Interviewer: What chemical problem does this site pose?

Designer: The target, a BrnT family toxin from Planktothricoides, presents oily side chains on a helix, strands and loops, mixed with polar and charged groups. A nanobody has to cover the oily patches without stranding the polar groups. All structures and binding outcomes here are computed, not measured.

Interviewer: These are the sequences, each numbered sequentially rather than by an antibody scheme.

Target: MQLRFEWHEEKAENNLKKHGISFEEAKTVFNDPLSITIADSQHSDNEDRYIDIGRSSQGQLLVVVYTERQANIRIISCRKATKTERKIYEQS

Starting nanobody: EVQLVESGGGLVQAGGSLRLSCAASGSTFSNNAVGWYRQAPGKQRVVVASIDLGGGIDYSNSVKGRFTISRDNAKNTVYLQMNSLKPEDTAVYYCWLKVIFSNTYWGQGTQVTVSS

Predicted complex (target, then binder):
Amino acid sequence: MQLRFEWHEEKAENNLKKHGISFEEAKTVFNDPLSITIADSQHSDNEDRYIDIGRSSQGQLLVVVYTERQANIRIISCRKATKTERKIYEQS
Amino acid sequence: EVQLVESGGGLVQAGGSLRLSCAASGSTFSNNAVGWYRQAPGKQRVVVASIDLGGGIDYSNSVKGRFTISRDNAKNTVYLQMNSLKPEDTAVYYCWLKVIFSNTYWGQGTQVTVSS
Repeated sequence: MQLRFEWHEEKAENNLKKHGISFEEAKTVFNDPLSITIADSQHSDNEDRYIDIGRSSQGQLLVVVYTERQANIRIISCRKATKTERKIYEQS
Repeated sequence: EVQLVESGGGLVQAGGSLRLSCAASGSTFSNNAVGWYRQAPGKQRVVVASIDLGGGIDYSNSVKGRFTISRDNAKNTVYLQMNSLKPEDTAVYYCWLKVIFSNTYWGQGTQVTVSS
């Protein structure tokens, strides 16, 4: 049984307009073994949120915000990594 | 606790073959991205082969056509079949497992040395 990705299509469209990154590209970050996963403790009391910093299949370094929904990964937002976040990725 | 143990490395003449194995405990390779990186002396760890979350397989250009990655879920083991080995394939080979919601697990590595 394979993991499935889900997202709200309106959020995906808004993310593409705002950040220029599709959620289809964002899900490829989960194939990067060098990615860094951070639990988002500030808002995890309502749902377990996570942040991955990793490289997409297109070579871009992205920050992906997501949560677990039963057996699925729900993508919430995605953007390009900042210079500070790139340094974190490169030093790990 | 997740642990990855590589085996199958060694000394081989150019043109020869080796099969590397990576056995996992504490987690499974099924439904996870898995693969192999290698590190030659004095160089950075670089990609060799991977099986992504969707089951898609990728190889670096330097090994394509010579190496084959496979997975045996019943044995919880990932393999790297290395054929037509060259001296430039000399490296420590690391398996890795990307578990969702966690950071990547790495094995300790197995040495492959290809003599001319």

What does L53Q, in CDR2, do?

Designer: It is predicted to weaken binding. Leu53 rests against the target's Phe5 and Phe30. Gln keeps the backbone hydrogen bond to target Asn31 and adds one to Phe30's backbone, but gives up the packing, probably a poor trade beside aromatic rings.

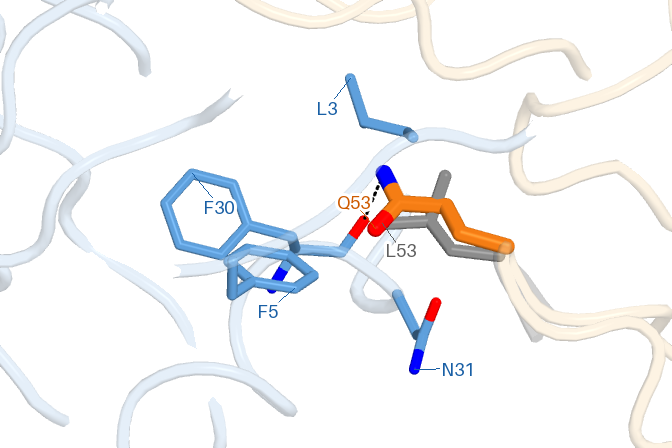
L53Q beside target Leu3, Phe5, Phe30 and Asn31, with the old side chain gray, the new one orange and target residues blue. Here and below, any dashes link polar atoms that lie close in one sampled model; the text follows the consensus of the predictions, so the two can differ.

Interviewer: And G54S, next door?

Designer: Predicted binding is about the same. Gly54 only grazes the target's Gln2, and the serine hydroxyl finds no lasting partner.

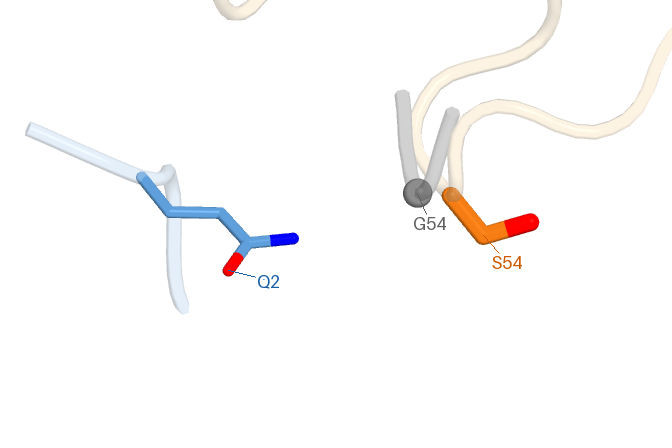
G54S near target Gln2.

Interviewer: What about K98Y, in CDR3?

Designer: The nanobody is far less likely to bind, by the model. Lys98 hydrogen-bonds to the target's Ser35 and Thr37 and forms a salt bridge with its Asp52. With Tyr, no reliable pose emerges. A rigid, neutral ring presumably cannot replace a flexible, charged arm in this polar spot.

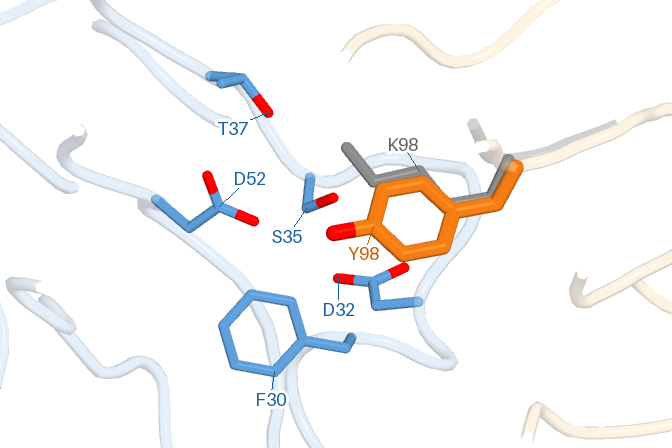
K98Y laid onto the earlier pose, with target Phe30, Asp32, Ser35, Thr37 and Asp52.

Interviewer: How does S102D fare?

Designer: It leaves predicted binding essentially unchanged. This CDR3 residue bonds to target Thr37 through its backbone, which Asp does equally well. Elsewhere, the binder's Lys98 gains packing on target Phe30, while its Asn103 loses a hydrogen bond to Thr37's backbone.

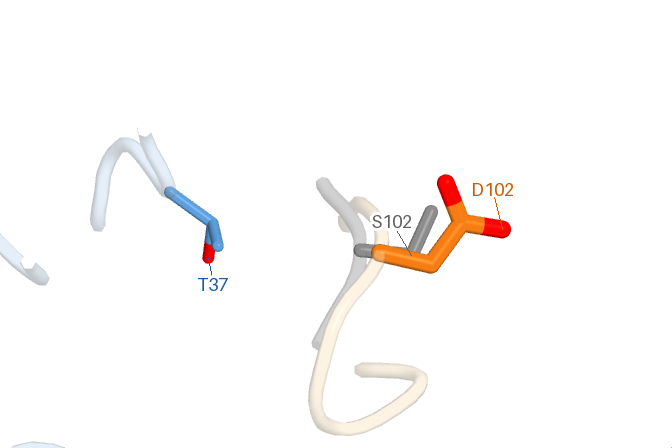
S102D beside target Thr37.

Interviewer: And T104W, further along CDR3?

Designer: That is predicted to weaken binding greatly. Thr104 sits against the target's Pro33 and hydrogen-bonds to its backbone. The Trp variant has no dependable placement, perhaps because the indole is too bulky.

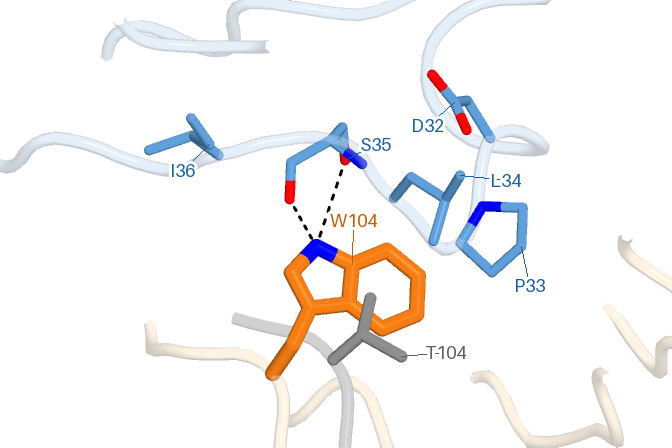
T104W with target Asp32, Pro33, Leu34, Ser35 and Ile36.

Interviewer: What happens with S102G?

Designer: By the model, binding becomes less likely. The backbone bond to target Thr37 survives, but the binder loses Lys98's salt bridge and Asn103's bond to Thr37. Since Asp is tolerated here, glycine's extra flexibility may be loosening the loop.

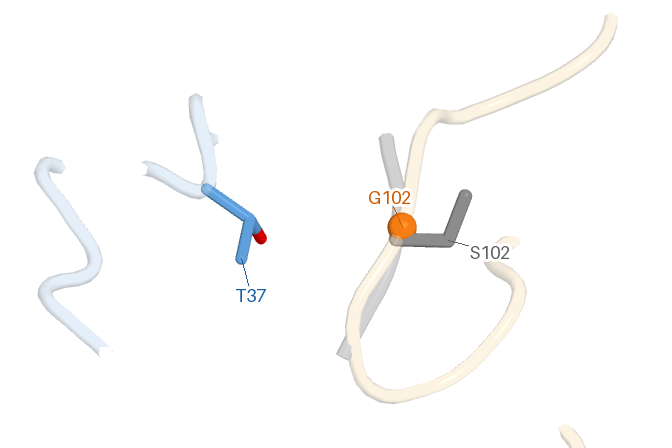
S102G beside target Thr37.

Interviewer: What about T104K?

Designer: This variant is much less likely to bind, by the model. Threonine's close fit on target Pro33 gives way to an uncertain pose. A long, charged chain may have no room against that loop.

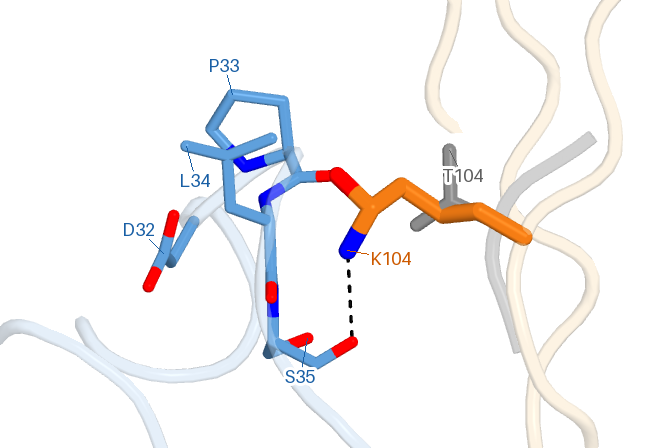
T104K with target Asp32, Pro33, Leu34 and Ser35.

Interviewer: And T104I?

Designer: It is predicted to weaken binding sharply, again with no trustworthy pose. Ile branches like Thr but is larger and lacks the hydroxyl. Either crowding or losing the bond to target Pro33 could be responsible.

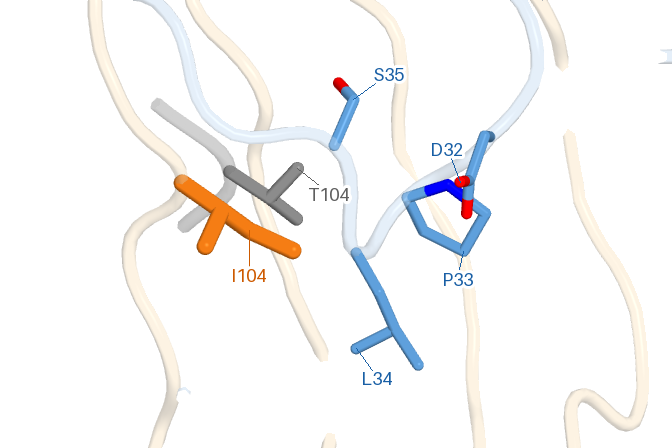
T104I with target Asp32, Pro33, Leu34 and Ser35.

Interviewer: Back in CDR2, what does L53I do?

Designer: Binding is about as likely as before, by the model. Ile keeps leucine's packing on target Phe5 and Phe30 and the backbone bond to Asn31, and also touches Arg4. Alongside the Gln result, this suggests that oiliness matters more than exact shape.

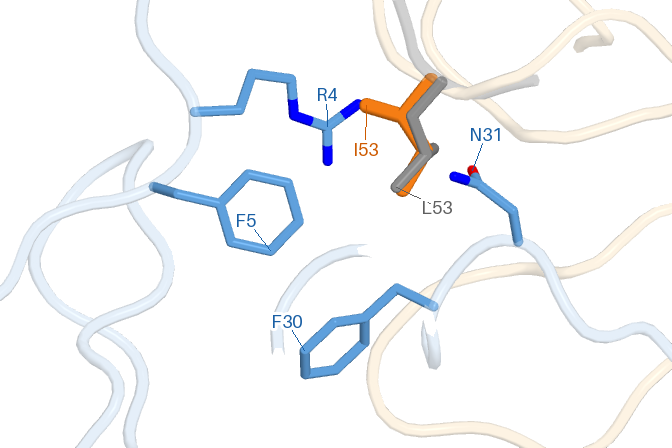
L53I with target Arg4, Phe5, Phe30 and Asn31.

Interviewer: How about G54H?

Designer: The edit is predicted to weaken binding, so the starting design remains the running best. Where Gly hardly touches, His packs on target Phe5 and makes a backbone bond to Gln2, while the binder's Lys98 loses its salt bridge. These mixed changes don't clearly explain the decline.

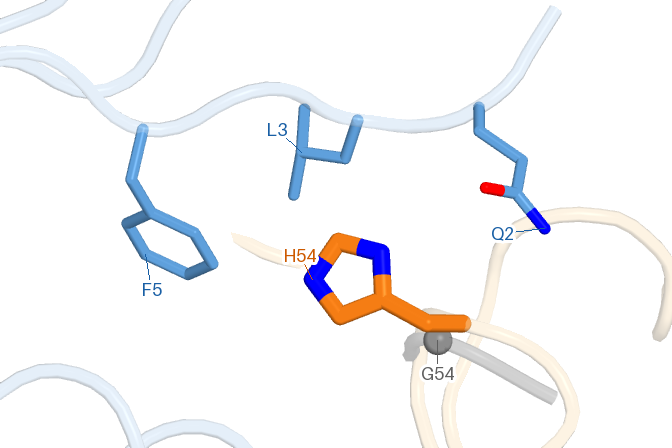
G54H with target Gln2, Leu3 and Phe5.

Interviewer: And F101P, in CDR3?

Designer: It is predicted to strengthen binding and becomes the running best. Phe101 lies on the target's Tyr50, Tyr66 and Glu68, and Pro keeps the tyrosines. The binder's Ile100 now reaches Tyr66 too, although Ser102 loses its bond to Thr37. A compact residue may let the loop settle closer to these strands.

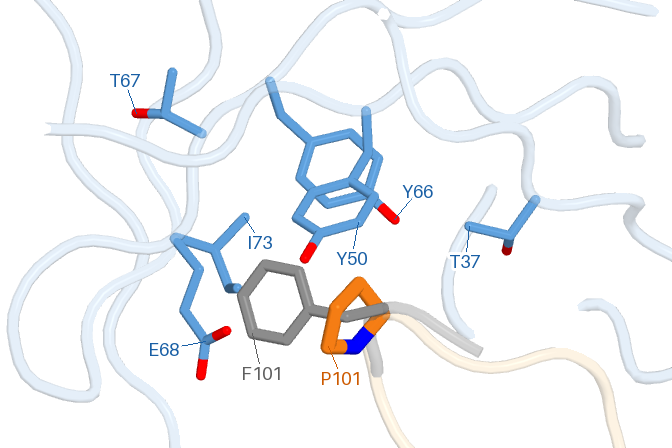
F101P with target Thr37, Tyr50, Tyr66, Thr67, Glu68 and Ile73.

Interviewer: On that design, what does D52L do in CDR2?

Designer: The nanobody is more likely to bind, by the model, and the edit is carried forward. Both the binder's Asp52 and its replacement pack on target Asn31, so the benefit may come from no longer partly burying a charge. Meanwhile, the binder's Lys98 swaps its bond to target Thr37 for packing on Phe30.

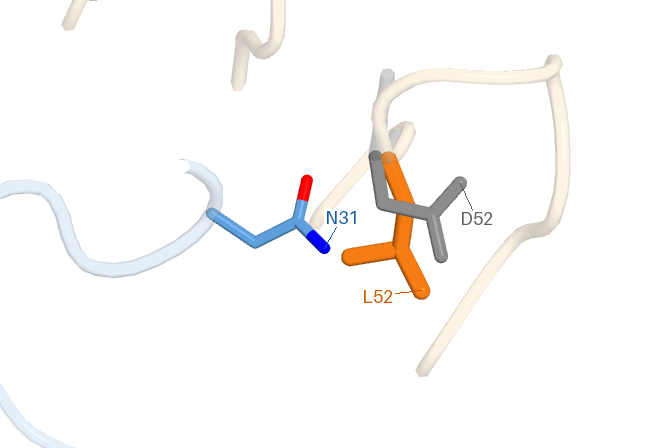
The binder's D52L edit beside target Asn31.

Interviewer: What about A33N, in CDR1?

Designer: Here the edit is predicted to weaken binding severely. Ala33 just brushes the target's Phe30 and Asn31, and Asn leaves the pose unresolved. Light contact need not mean spare room: a larger, polar group may not fit against this helix.

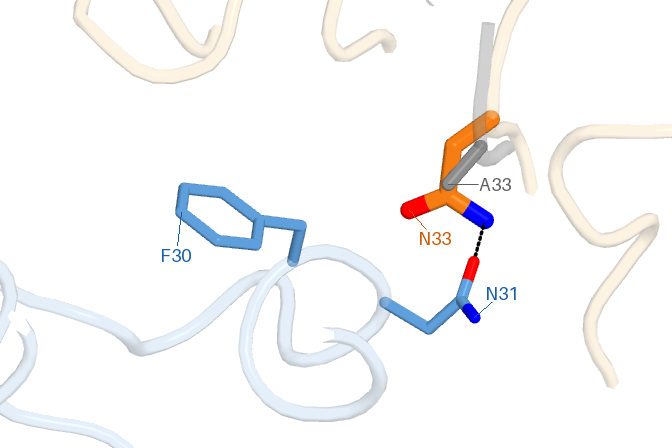
A33N facing target Phe30 and Asn31.

Interviewer: And W96Y, at the base of CDR3?

Designer: Predicted binding holds level, so Trp stays. Either aromatic ring covers target Pro33. The binder's Ser102 regains its bond to Thr37, and Lys98 touches target Asp32 but loses its salt bridge, which hints that the bridge alone is not decisive.

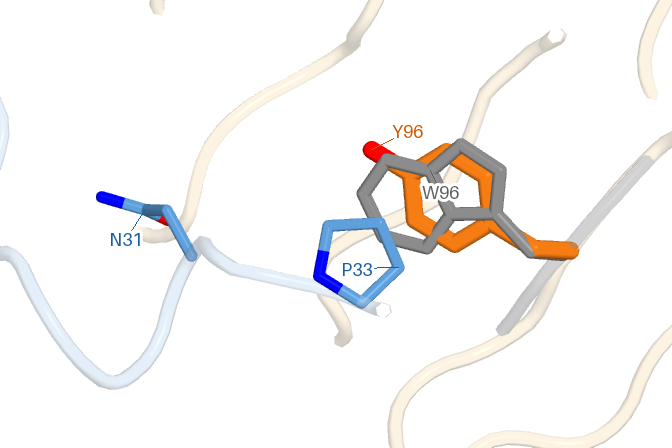
W96Y with target Asn31 and Pro33.

Interviewer: What does T104A do?

Designer: This step is predicted to strengthen binding, giving a new running best. Ala keeps the packing on target Pro33 without threonine's hydrogen bond. The binder's Lys98 leaves Phe30, and both it and Ser102 bond to Thr37 again. Given the Trp, Lys and Ile results, limited space is a likelier explanation than any need for the hydroxyl.

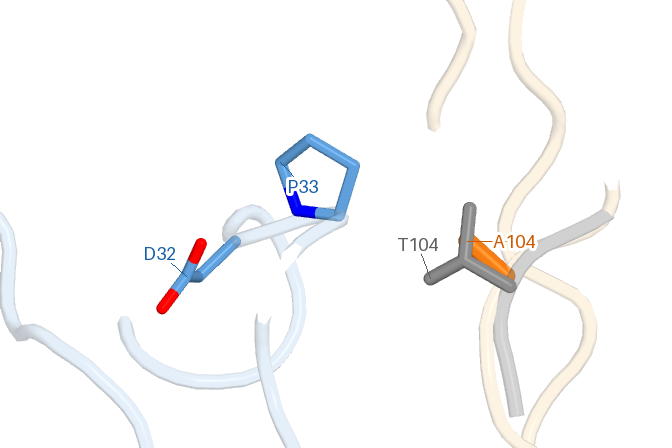
T104A with target Asp32 and Pro33.

Interviewer: And N31G, in CDR1?

Designer: It makes no clear difference to predicted binding and is not kept. The binder's Asn31 initially hydrogen-bonds to the backbone of target Met1 and Gln2, but in the running best it only skims them and Leu3. Gly still skims Leu3, so little is lost.

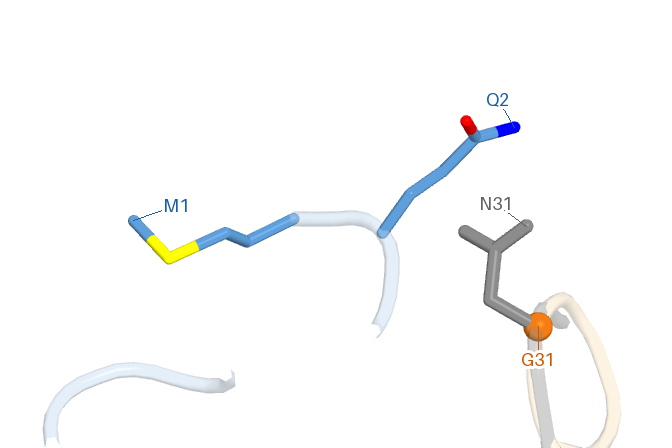
The binder's N31G edit near target Met1 and Gln2.

Interviewer: How does P101A compare?

Designer: It is about equally likely to bind, by the model, so Pro stays. Pro now packs on target Tyr50, Tyr66 and Glu68, whereas Ala packs on Tyr50 and makes a backbone bond to Tyr66. The binder's Lys98 loses its Ser35 bond and salt bridge without evident cost. Compactness seems more important here than proline's rigidity.

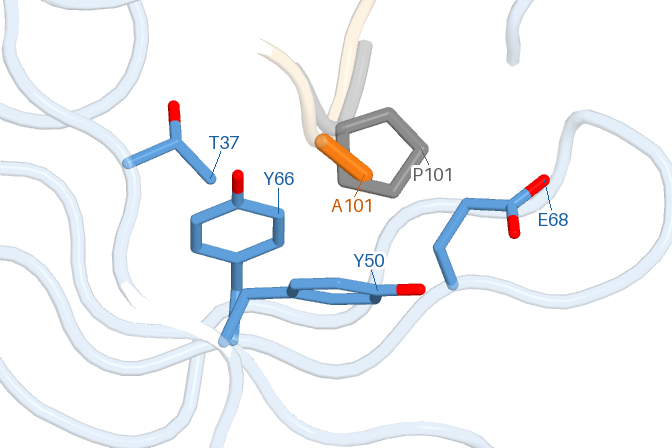
P101A with target Thr37, Tyr50, Tyr66 and Glu68.

Interviewer: Which design comes out best overall?

Designer: The one with D52L+F101P+T104A. By the model, it is far more likely to bind than the starting nanobody, and its interface is predicted with confidence.

Final nanobody: EVQLVESGGGLVQAGGSLRLSCAASGSTFSNNAVGWYRQAPGKQRVVVASILLGGGIDYSNSVKGRFTISRDNAKNTVYLQMNSLKPEDTAVYYCWLKVIPSNAYWGQGTQVTVSS

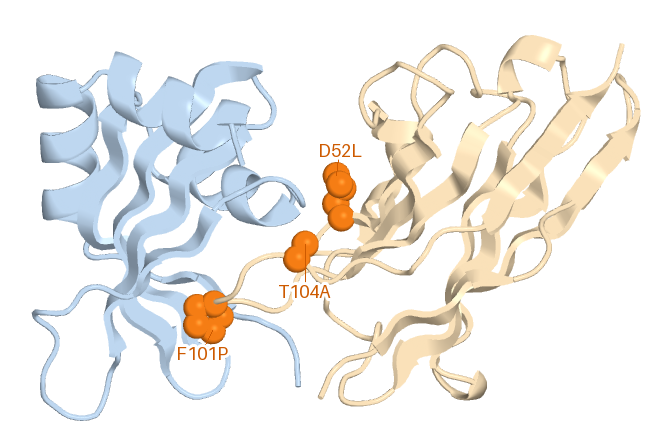
The final complex, with the target pale blue, the binder pale orange and the side chains that differ from the start as orange spheres.

Interviewer: So what does this target want from a binder?

Designer: The predictions favor oily contacts around a polar center. In CDR2, they favor Leu or Ile at binder position 53 against target Phe5 and Phe30, and Leu over Asp at 52 against Asn31. In CDR3, they favor Lys98 facing target Ser35, Thr37 and Asp52, compact Pro or Ala at 101 by Tyr50, and Ser or Asp at 102, whose backbone meets Thr37. Target Pro33 suits an aromatic ring at binder position 96 and a small Ala at 104.

The binder's Ile100 also packs on target Leu3, Phe30, Tyr66 and Ile73, its Asn103 bonds to Thr37, and framework Tyr37 and Trp106 cover Pro33 and Leu34, though no step tests these positions.

The predictions argue most strongly against anything larger than Thr at binder position 104, Asn at 33 and Tyr at 98, and also against Gln at 53, His at 54 and Gly at 102.